# A nanobody against a Luteimonas ASCH domain protein

The starting design is a nanobody (VHH) that sits on its target, an ASCH domain-containing protein from an unclassified Luteimonas, mainly through CDR3, with CDR1 resting on the target's N-terminus. All structures and binding outcomes here are computed, not measured.

Target sequence: MIPTLEFDNPIFHPGRNTTIRRGDRWHPVPQVRLRLRDGSLSPPTALETALKKFSDLSQSDIAFEHDPKCRSLAGLLREMQRIYPGFDPGEDITVCHFNV

Starting nanobody: QVKLQQSGGGLVQPGGSLRLSCAASESIFVVNNLGWYRQAPGNQRELVATIDSKRRTNYADSVKGRFTISRDNAKNTVYLQMNNLEPGDTAVYYCNLGREVSRGPERHYWGQGTQVTVSS

Predicted structure:
């Protein structure tokens, strides 16, 4: 079964999109169905994943973040700390890429 | 909605064994974390065992060496093998599914509970 990848704000730009998830549960996951804004599920969608420390992220890792606030490292850290209480930049995260 | 259906409890004598099962209505595949908790009357629900999406396990000290958690993702089922049971293991056992639906803390879903009674 293909897992569903959901978003609080499922707004995507055409082409490559990125989302950062705490921990390693999404790595490796080769395919997902995206929960779309209308509540429907996408067809099976390839997911490219990489596991790294948050502190090891580069700007190129997040250039295609689907949320504009998260396209800078400072903005992304702020959002991760808001979403995950106690989030530490030394933690593992999964960089997830998908195409829309 | 995720539903968890438990089975396998009952009455057993001290030193005996039971295997608890918990089947999910949707895949517990790859991204879901699973656990077993128990609650005796008048007590708080306590952690017994966990198994994460990478099959890493943790056990309460009181059950280490006697209990084994496992998952069968193809059958959407998590198991608790309980050996060398003691009267102190008497409780209602609950399976738990920890699911990240969107970016954020896990959402937790609970099974209906299965009575385990260890009595001579």
């Amino acid at each position: 079964m293909i897992p569903t990848l959901e978003f609080d704000n499922p707004i995507f730009h055409p082409g490559r999109n990125t989302t950062i998830r705490r921990g390693d549960r999404w790595h490796p996951v080769p395919q997902v169905r995206l929960r779309l804004r209308d509540g429907s599920l996408s067809p099976p969608t390839a997911l490219e994943t990489a596991l790294k420390k948050f502190s090891d992220l580069s700007q190129s890792d997040i250039a295609f973040e689907h949320d504009p606030k998260c396209r800078s490292l400072a903005g992304l850290l702020r959002e991760m700390q808001r979403i995950y209480p106690g989030f530490d930049p030394g933690e593992d995260i999964t960089v997830c890429h998908f195409n829309v | 909605q995720v539903k968890l259906q438990q089975s396998g409890g009952g009455l057993v004598q001290p030193g005996g064994s039971l295997r608890l099962s918990c089947a999910a209505s949707e895949s517990i595949f790859v991204v879901n974390n699973l656990g077993w908790y128990r609650q005796a009357p008048g007590n708080q629900r306590e952690l017994v065992a966990t198994i994460d999406s990478k099959r890493r396990t943790n056990y309460a000290d009181s059950v280490k060496g006697r209990f084994t958690i496992s998952r069968d993702n193809a059958k959407n089922t998590v198991y608790l093998q309980m050996n060398n049971l003691e009267p102190g293991d008497t409780a209602v056992y609950y399976c738990n599914l920890g699911r990240e639906v969107s970016r954020g803390p896990e959402r937790h879903y609970w099974g209906q509970g299965t009575q385990v009674t260890v009595s001579s």

Numbering is sequential along each chain, not an antibody scheme. In CDR1, S27 lies against target M1 and V30 against target P3. In CDR3, E100 forms a salt bridge with target R25 and hydrogen bonds to target W26 and Y84, while V101, S102 and R103 rest on target E6, F7 and I83, respectively. Each design applies swaps to the working design, the best nanobody so far, and is compared with it.

## 1. N32D

N32, in CDR1, only grazes target R25. Replacing it with aspartate is predicted to strengthen binding, and this becomes the working design.

D32 still just brushes R25, but the pose shifts. Binder F29 takes over from V30 on target P3, V101 leaves target E6, and R103 approaches the like-charged target R21. Attraction between D32 and R25 may help, though so light a contact explains little.

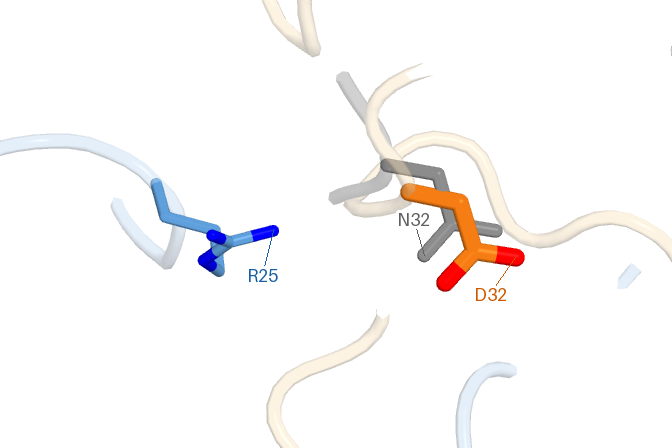
N32D beside target R25, with the old side chain gray, the new one orange and target residues blue. These views use one predicted model apiece and draw its polar contacts as dashes; the text follows the consensus of the predictions, so the two can differ.

## 2. V30S

V30, in CDR1, now has no steady contact with the target. With serine there, the design ranks far worse, and valine stays.

The prediction finds no reliable pose. Valine may help shape the loop, but the contacts offer no explanation.

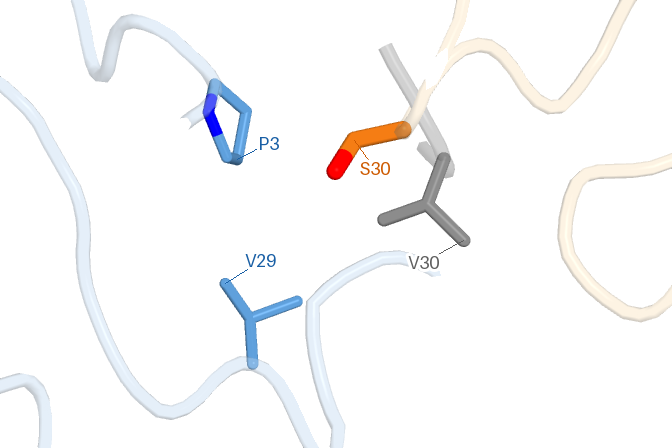
V30S laid onto the earlier pose, near target P3 and V29.

## 3. V30S and S102D

V30S is paired with a swap at S102, which lies against target F7 and hydrogen bonds to target D8. The pair comes out behind in the prediction and is dropped.

S30 touches target W26. D102 keeps F7 and hydrogen bonds to target H66 and the D8 backbone, while binder R103 loses target Y84. The setback is smaller than with V30S alone, suggesting that D102 partly compensates.

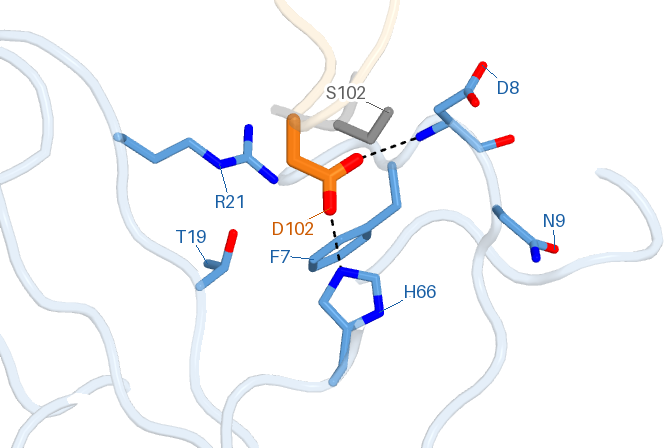
S102D near target F7, D8 and H66, with the old binder laid onto the new pose.

## 4. D32E

This swap lengthens the acid that brushes target R25. Predicted affinity is lower, so D32 remains.

E32 finds no steady partner, and binder E100 stops packing against R25. Since the charge is unchanged, the shorter side chain probably fits this position better.

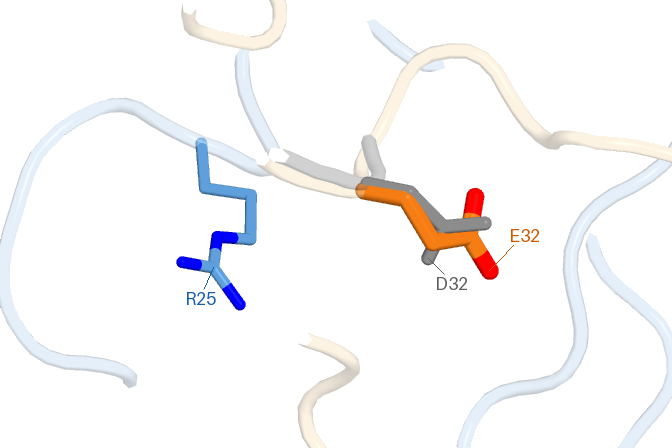
D32E with target R25.

## 5. R103E and G104I

R103 lies against target R21, I83 and Y84, hydrogen bonds to the target I20 backbone and forms a salt bridge with target E65, though R21 shares its charge. G104 skims I83 and Y84. Swapping them for glutamate and isoleucine is strongly disfavored by the calculation, and neither is kept.

The pose moves, and binder V31 loses target R25 and W26. E103 makes a backbone hydrogen bond to target R82 but sits near the acidic target D8 and D67, while I104 presses on D8. Repulsion and added bulk are both plausible causes, and this design cannot separate them.

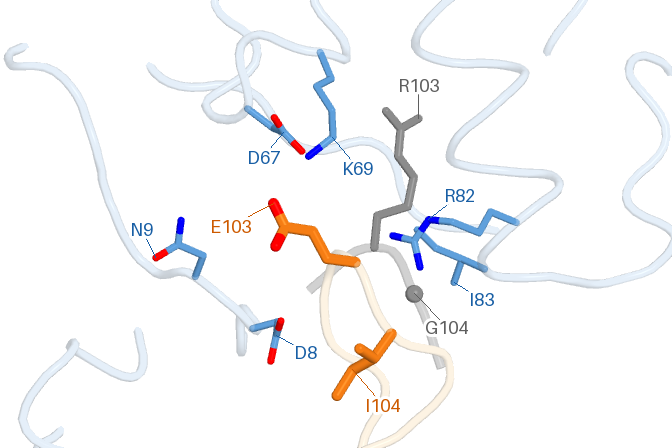
R103E and G104I near target D8, D67 and R82, with the old binder laid onto the new pose.

## 6. R103G

Here the same arginine, with its contacts around target R21, E65 and I83, loses its side chain altogether. The design ranks better and becomes the working design.

G103 and S102 now form backbone-to-backbone hydrogen bonds with target E6 and D8, respectively, and binder P105 settles on I83. S102 gives up target F7 and its earlier bond to D8, and E100 loses its bond to target Y84. Glycine probably relieves repulsion from R21 and lets the loop pair with the target's main chain, outweighing the lost contacts.

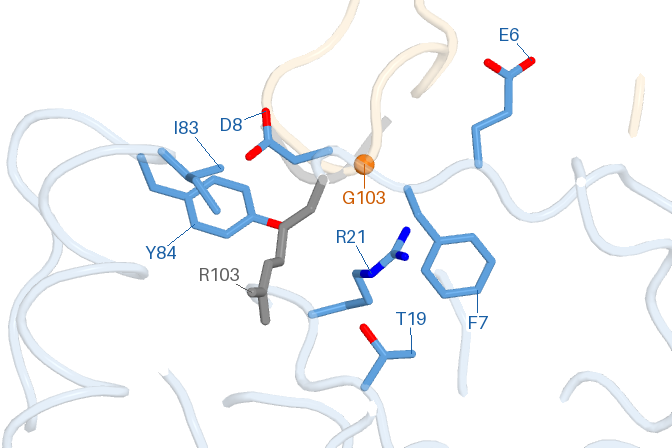
R103G with target E6, D8, R21 and I83.

## 7. E100D and S102D

E100 forms salt bridges with target R21 and R25 and hydrogen bonds to target W26, while S102 pairs with the target D8 backbone. With both changed to aspartate, predicted affinity is higher, and both swaps are carried forward.

D100 keeps the R21 bridge and W26 bond and still lies against R25. D102 pairs with the backbone of target E6 as well as D8, packs against target F7 and H66, and hydrogen bonds to target T19 and H66. Binder G103 loses its E6 bond and P105 leaves target I83, but R99 and V101 reach E6 and F29 reaches target I2. The network around D102 may outweigh its closeness to the acidic target E65, although neither swap can be credited alone.

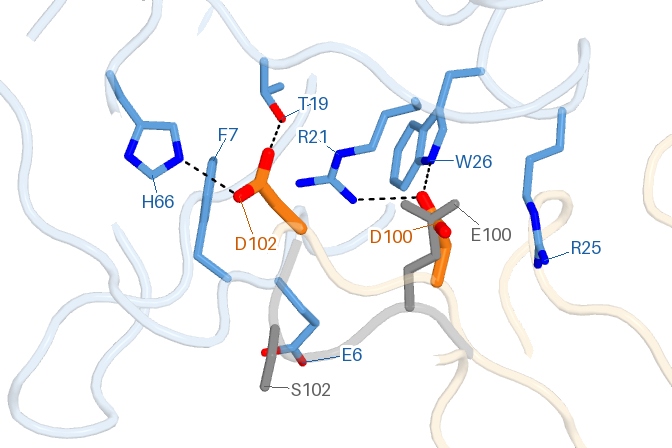
E100D and S102D near target T19, R21, W26 and H66, with the old binder laid onto the new pose.

## 8. V30S

V30 still lacks a steady target contact in the new working design. Serine is predicted to weaken binding and is not adopted.

S30 hydrogen bonds to the target R25 backbone and touches target W26, but binder F29 comes off target M1, I2 and P3. The new bond seems a poor trade for that hydrophobic packing.

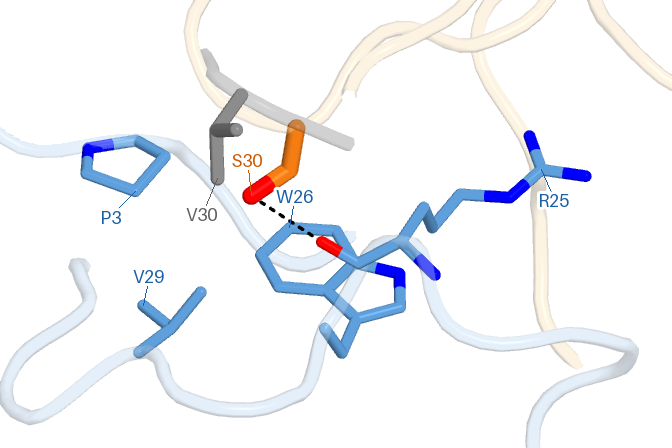
V30S near target P3, R25 and W26, with the old binder laid onto the new pose.

## 9. R99Q

R99, in CDR3, rests against target E6. Glutamine ranks about the same, so the working design keeps arginine.

Q99 also rests on E6, and binder F29 loses target T4. A positive charge appears unnecessary here.

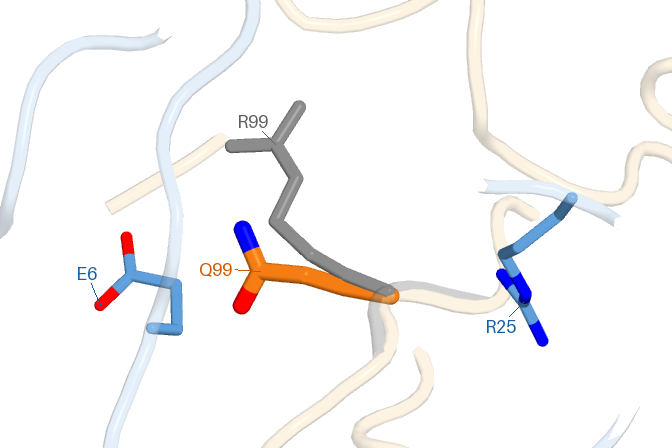
R99Q with target E6 and R25.

## 10. R99D

The same arginine beside target E6 now becomes aspartate. This design comes out far behind in the prediction and is set aside.

D99 makes no steady contact, and binder F29 leaves target M1, I2 and T4, touching target V29 instead. Given that glutamine is tolerated, aspartate is probably too short, repelled by E6, or both.

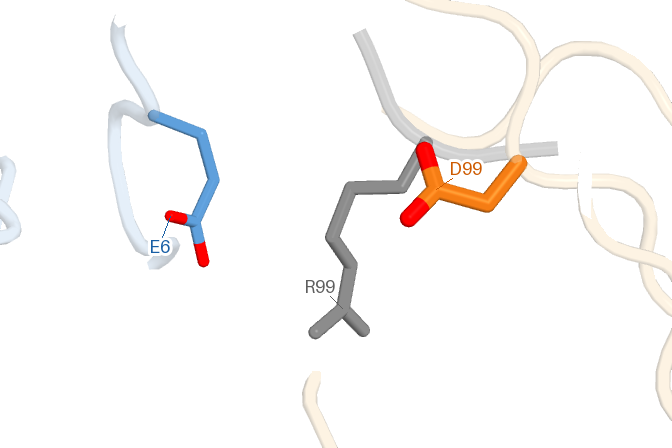
R99D with target E6.

## 11. E106S

E106, in CDR3, forms a salt bridge with target R25. Predicted affinity is much lower with serine, so glutamate stays.

S106 has no steady partner, and binder F29 loses target M1, I2 and P3. A new salt bridge from binder R99 to target E6 does not make up the difference. The E106 bridge likely helps hold the whole pose.

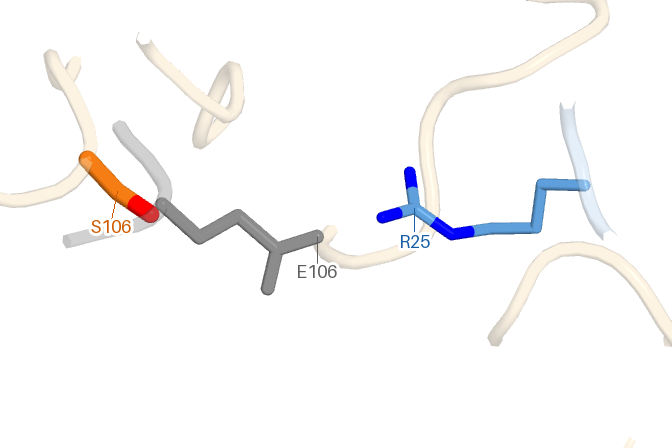
E106S with target R25.

## 12. S27R and F29K

In CDR1, S27 touches target M1, and F29 spreads across target M1, I2, P3 and T4. Making both basic is predicted to weaken binding greatly, and the pair is discarded.

R27 still touches M1, but K29 only grazes T4. Binder S53, R99 and D102 lose their packing on target R25, E6 and H66, respectively. Removing an aromatic ring from a largely hydrophobic patch is the likelier cause, though it is not tested alone.

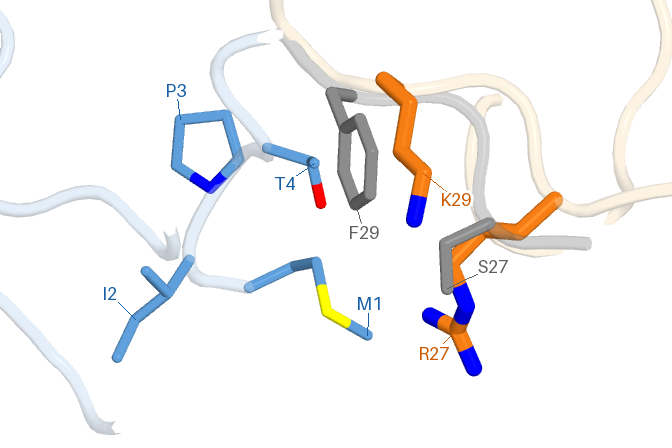
S27R and F29K with target M1, I2, P3 and T4.

## 13. G104N

G104, in CDR3, lightly touches target D8, I83 and Y84. Asparagine ranks far worse, and glycine is retained.

N104 packs against D8 and hydrogen bonds to it, yet binder F29 slips off target M1, I2 and P3. A side chain here may disturb how the nanobody seats, which would also fit the design containing G104I.

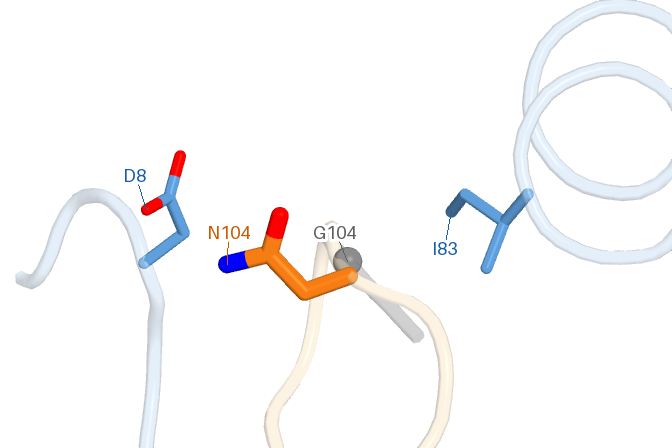
G104N with target D8 and I83.

## 14. S53V

S53, in CDR2, lies against target R25. The calculation disfavors valine, leaving serine in place.

V53 touches the same residue, so the contacts do not account for the loss. A small polar group may suit this charged neighbor better.

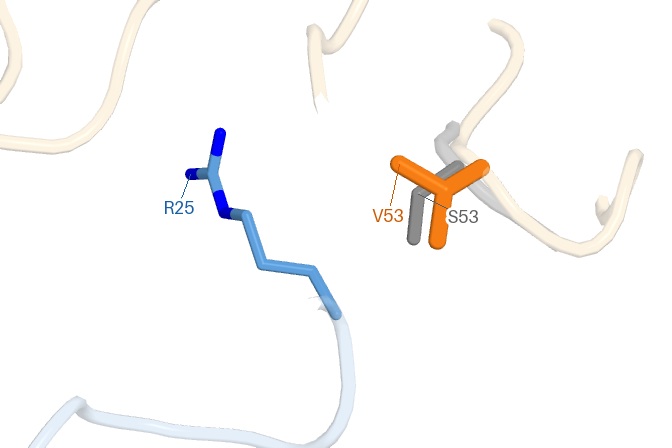
S53V with target R25.

## 15. G103D

G103 now hydrogen bonds through its backbone to target R82. With aspartate, predicted affinity falls sharply, and the swap is rejected.

The R82 bond survives, but D103 sits near target D67 and E79, and binder D102 loses its packing on target H66. Repulsion between acids is a likely cause, echoing the design containing R103E.

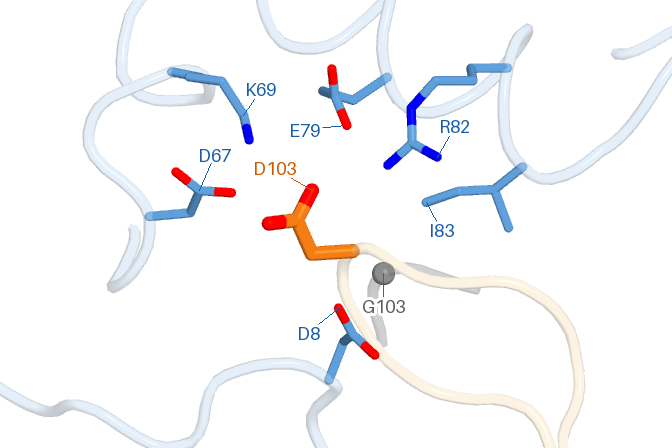
G103D with target D67, E79 and R82.

## 16. S27Q

This swap lengthens the CDR1 residue that touches target M1. The ranking is essentially unchanged, and S27 stays.

Q27 keeps that contact, while binder V31 stops packing on target R25. Position 27 seems to accept either polar side chain.

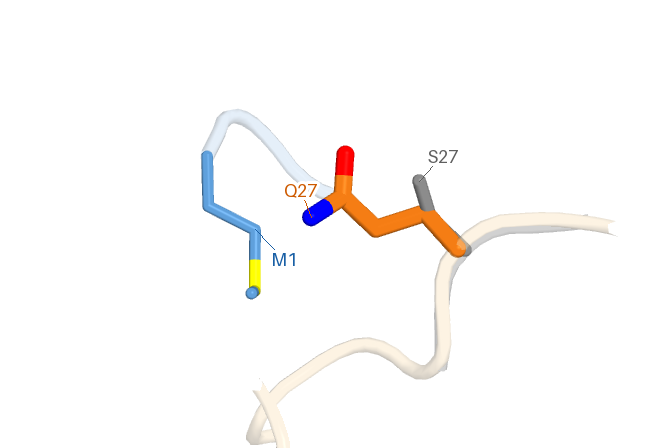
S27Q with target M1.

## 17. V30S and R99Q

V30, with no steady contact, and R99, against target E6, are swapped together. The pair comes out level in the prediction, and the working design stands.

S30 grazes target P3 and Q99 stays on E6. The cost of V30S evidently depends on its context, for reasons these contacts do not reveal.

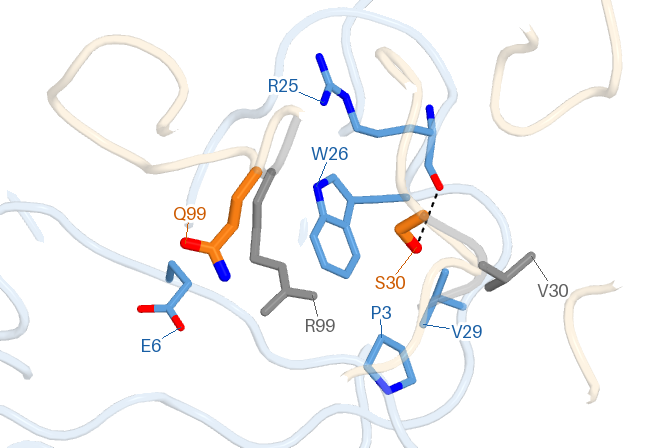
V30S and R99Q with target P3, E6, R25 and W26.

## 18. G103Y

G103, with its backbone bond to target R82, becomes tyrosine. The design ranks far worse and is not kept.

Y103 packs against target E65, C70, L76, M80 and I83 and hydrogen bonds to E65 and the target I20 backbone. Binder D102 gains a salt bridge with target R21, but the R82 bond is gone. These rich contacts do not explain the drop. As with arginine, filling this space may cost the loop its preferred shape.

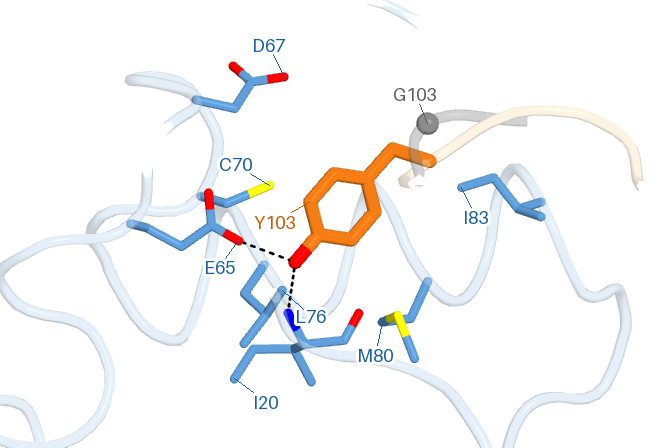
G103Y with target I20, E65, L76, M80 and I83.

## The resulting design

Design 7 is the best overall, carrying N32D, E100D, S102D and R103G. It ranks far better than the start, with a confidently predicted interface.

Final nanobody: QVKLQQSGGGLVQPGGSLRLSCAASESIFVVDNLGWYRQAPGNQRELVATIDSKRRTNYADSVKGRFTISRDNAKNTVYLQMNNLEPGDTAVYYCNLGRDVDGGPERHYWGQGTQVTVSS

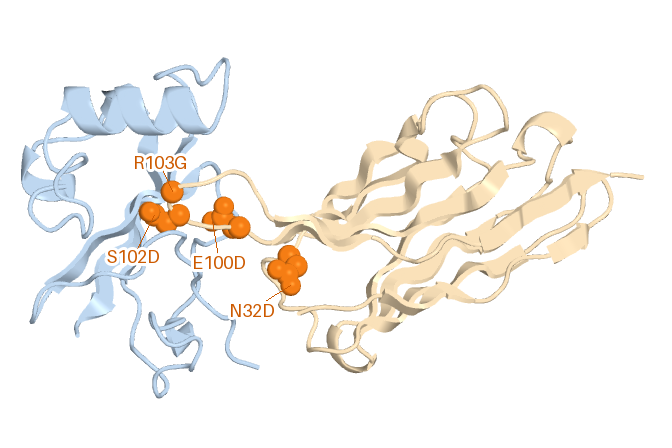
The final complex, with the target pale blue, the binder pale orange and side chains that differ from the start as orange spheres.

## What this target wants

The predictions favor a CDR3 that pairs with the backbone of target E6 and D8 and offers acids to the target's arginines. D102 supplies that pairing and reaches target T19 and H66, while D100 bridges to target R21 and E106 to target R25. Positions 103 and 104 do best as glycine. Binder V101 on target F7, R107 bridging to target E6 and D8, and K54 and R56 at target D24 complete this side of the modelled interface, but are not varied.

In CDR1, the predictions favor aromatic F29 on the target's N-terminus, a contact that erodes in several weaker designs. They also prefer the short acid D32 and generally valine at 30, with V31 against target R25 and W26. In CDR2, serine is preferred to valine at 53. Glutamine is tolerated at 27 and 99.

The calculation argues against acids at 99 or 103, where target acids lie close, against removing the E106 charge, and against adding bulk at 103 or 104, even when it brings new contacts.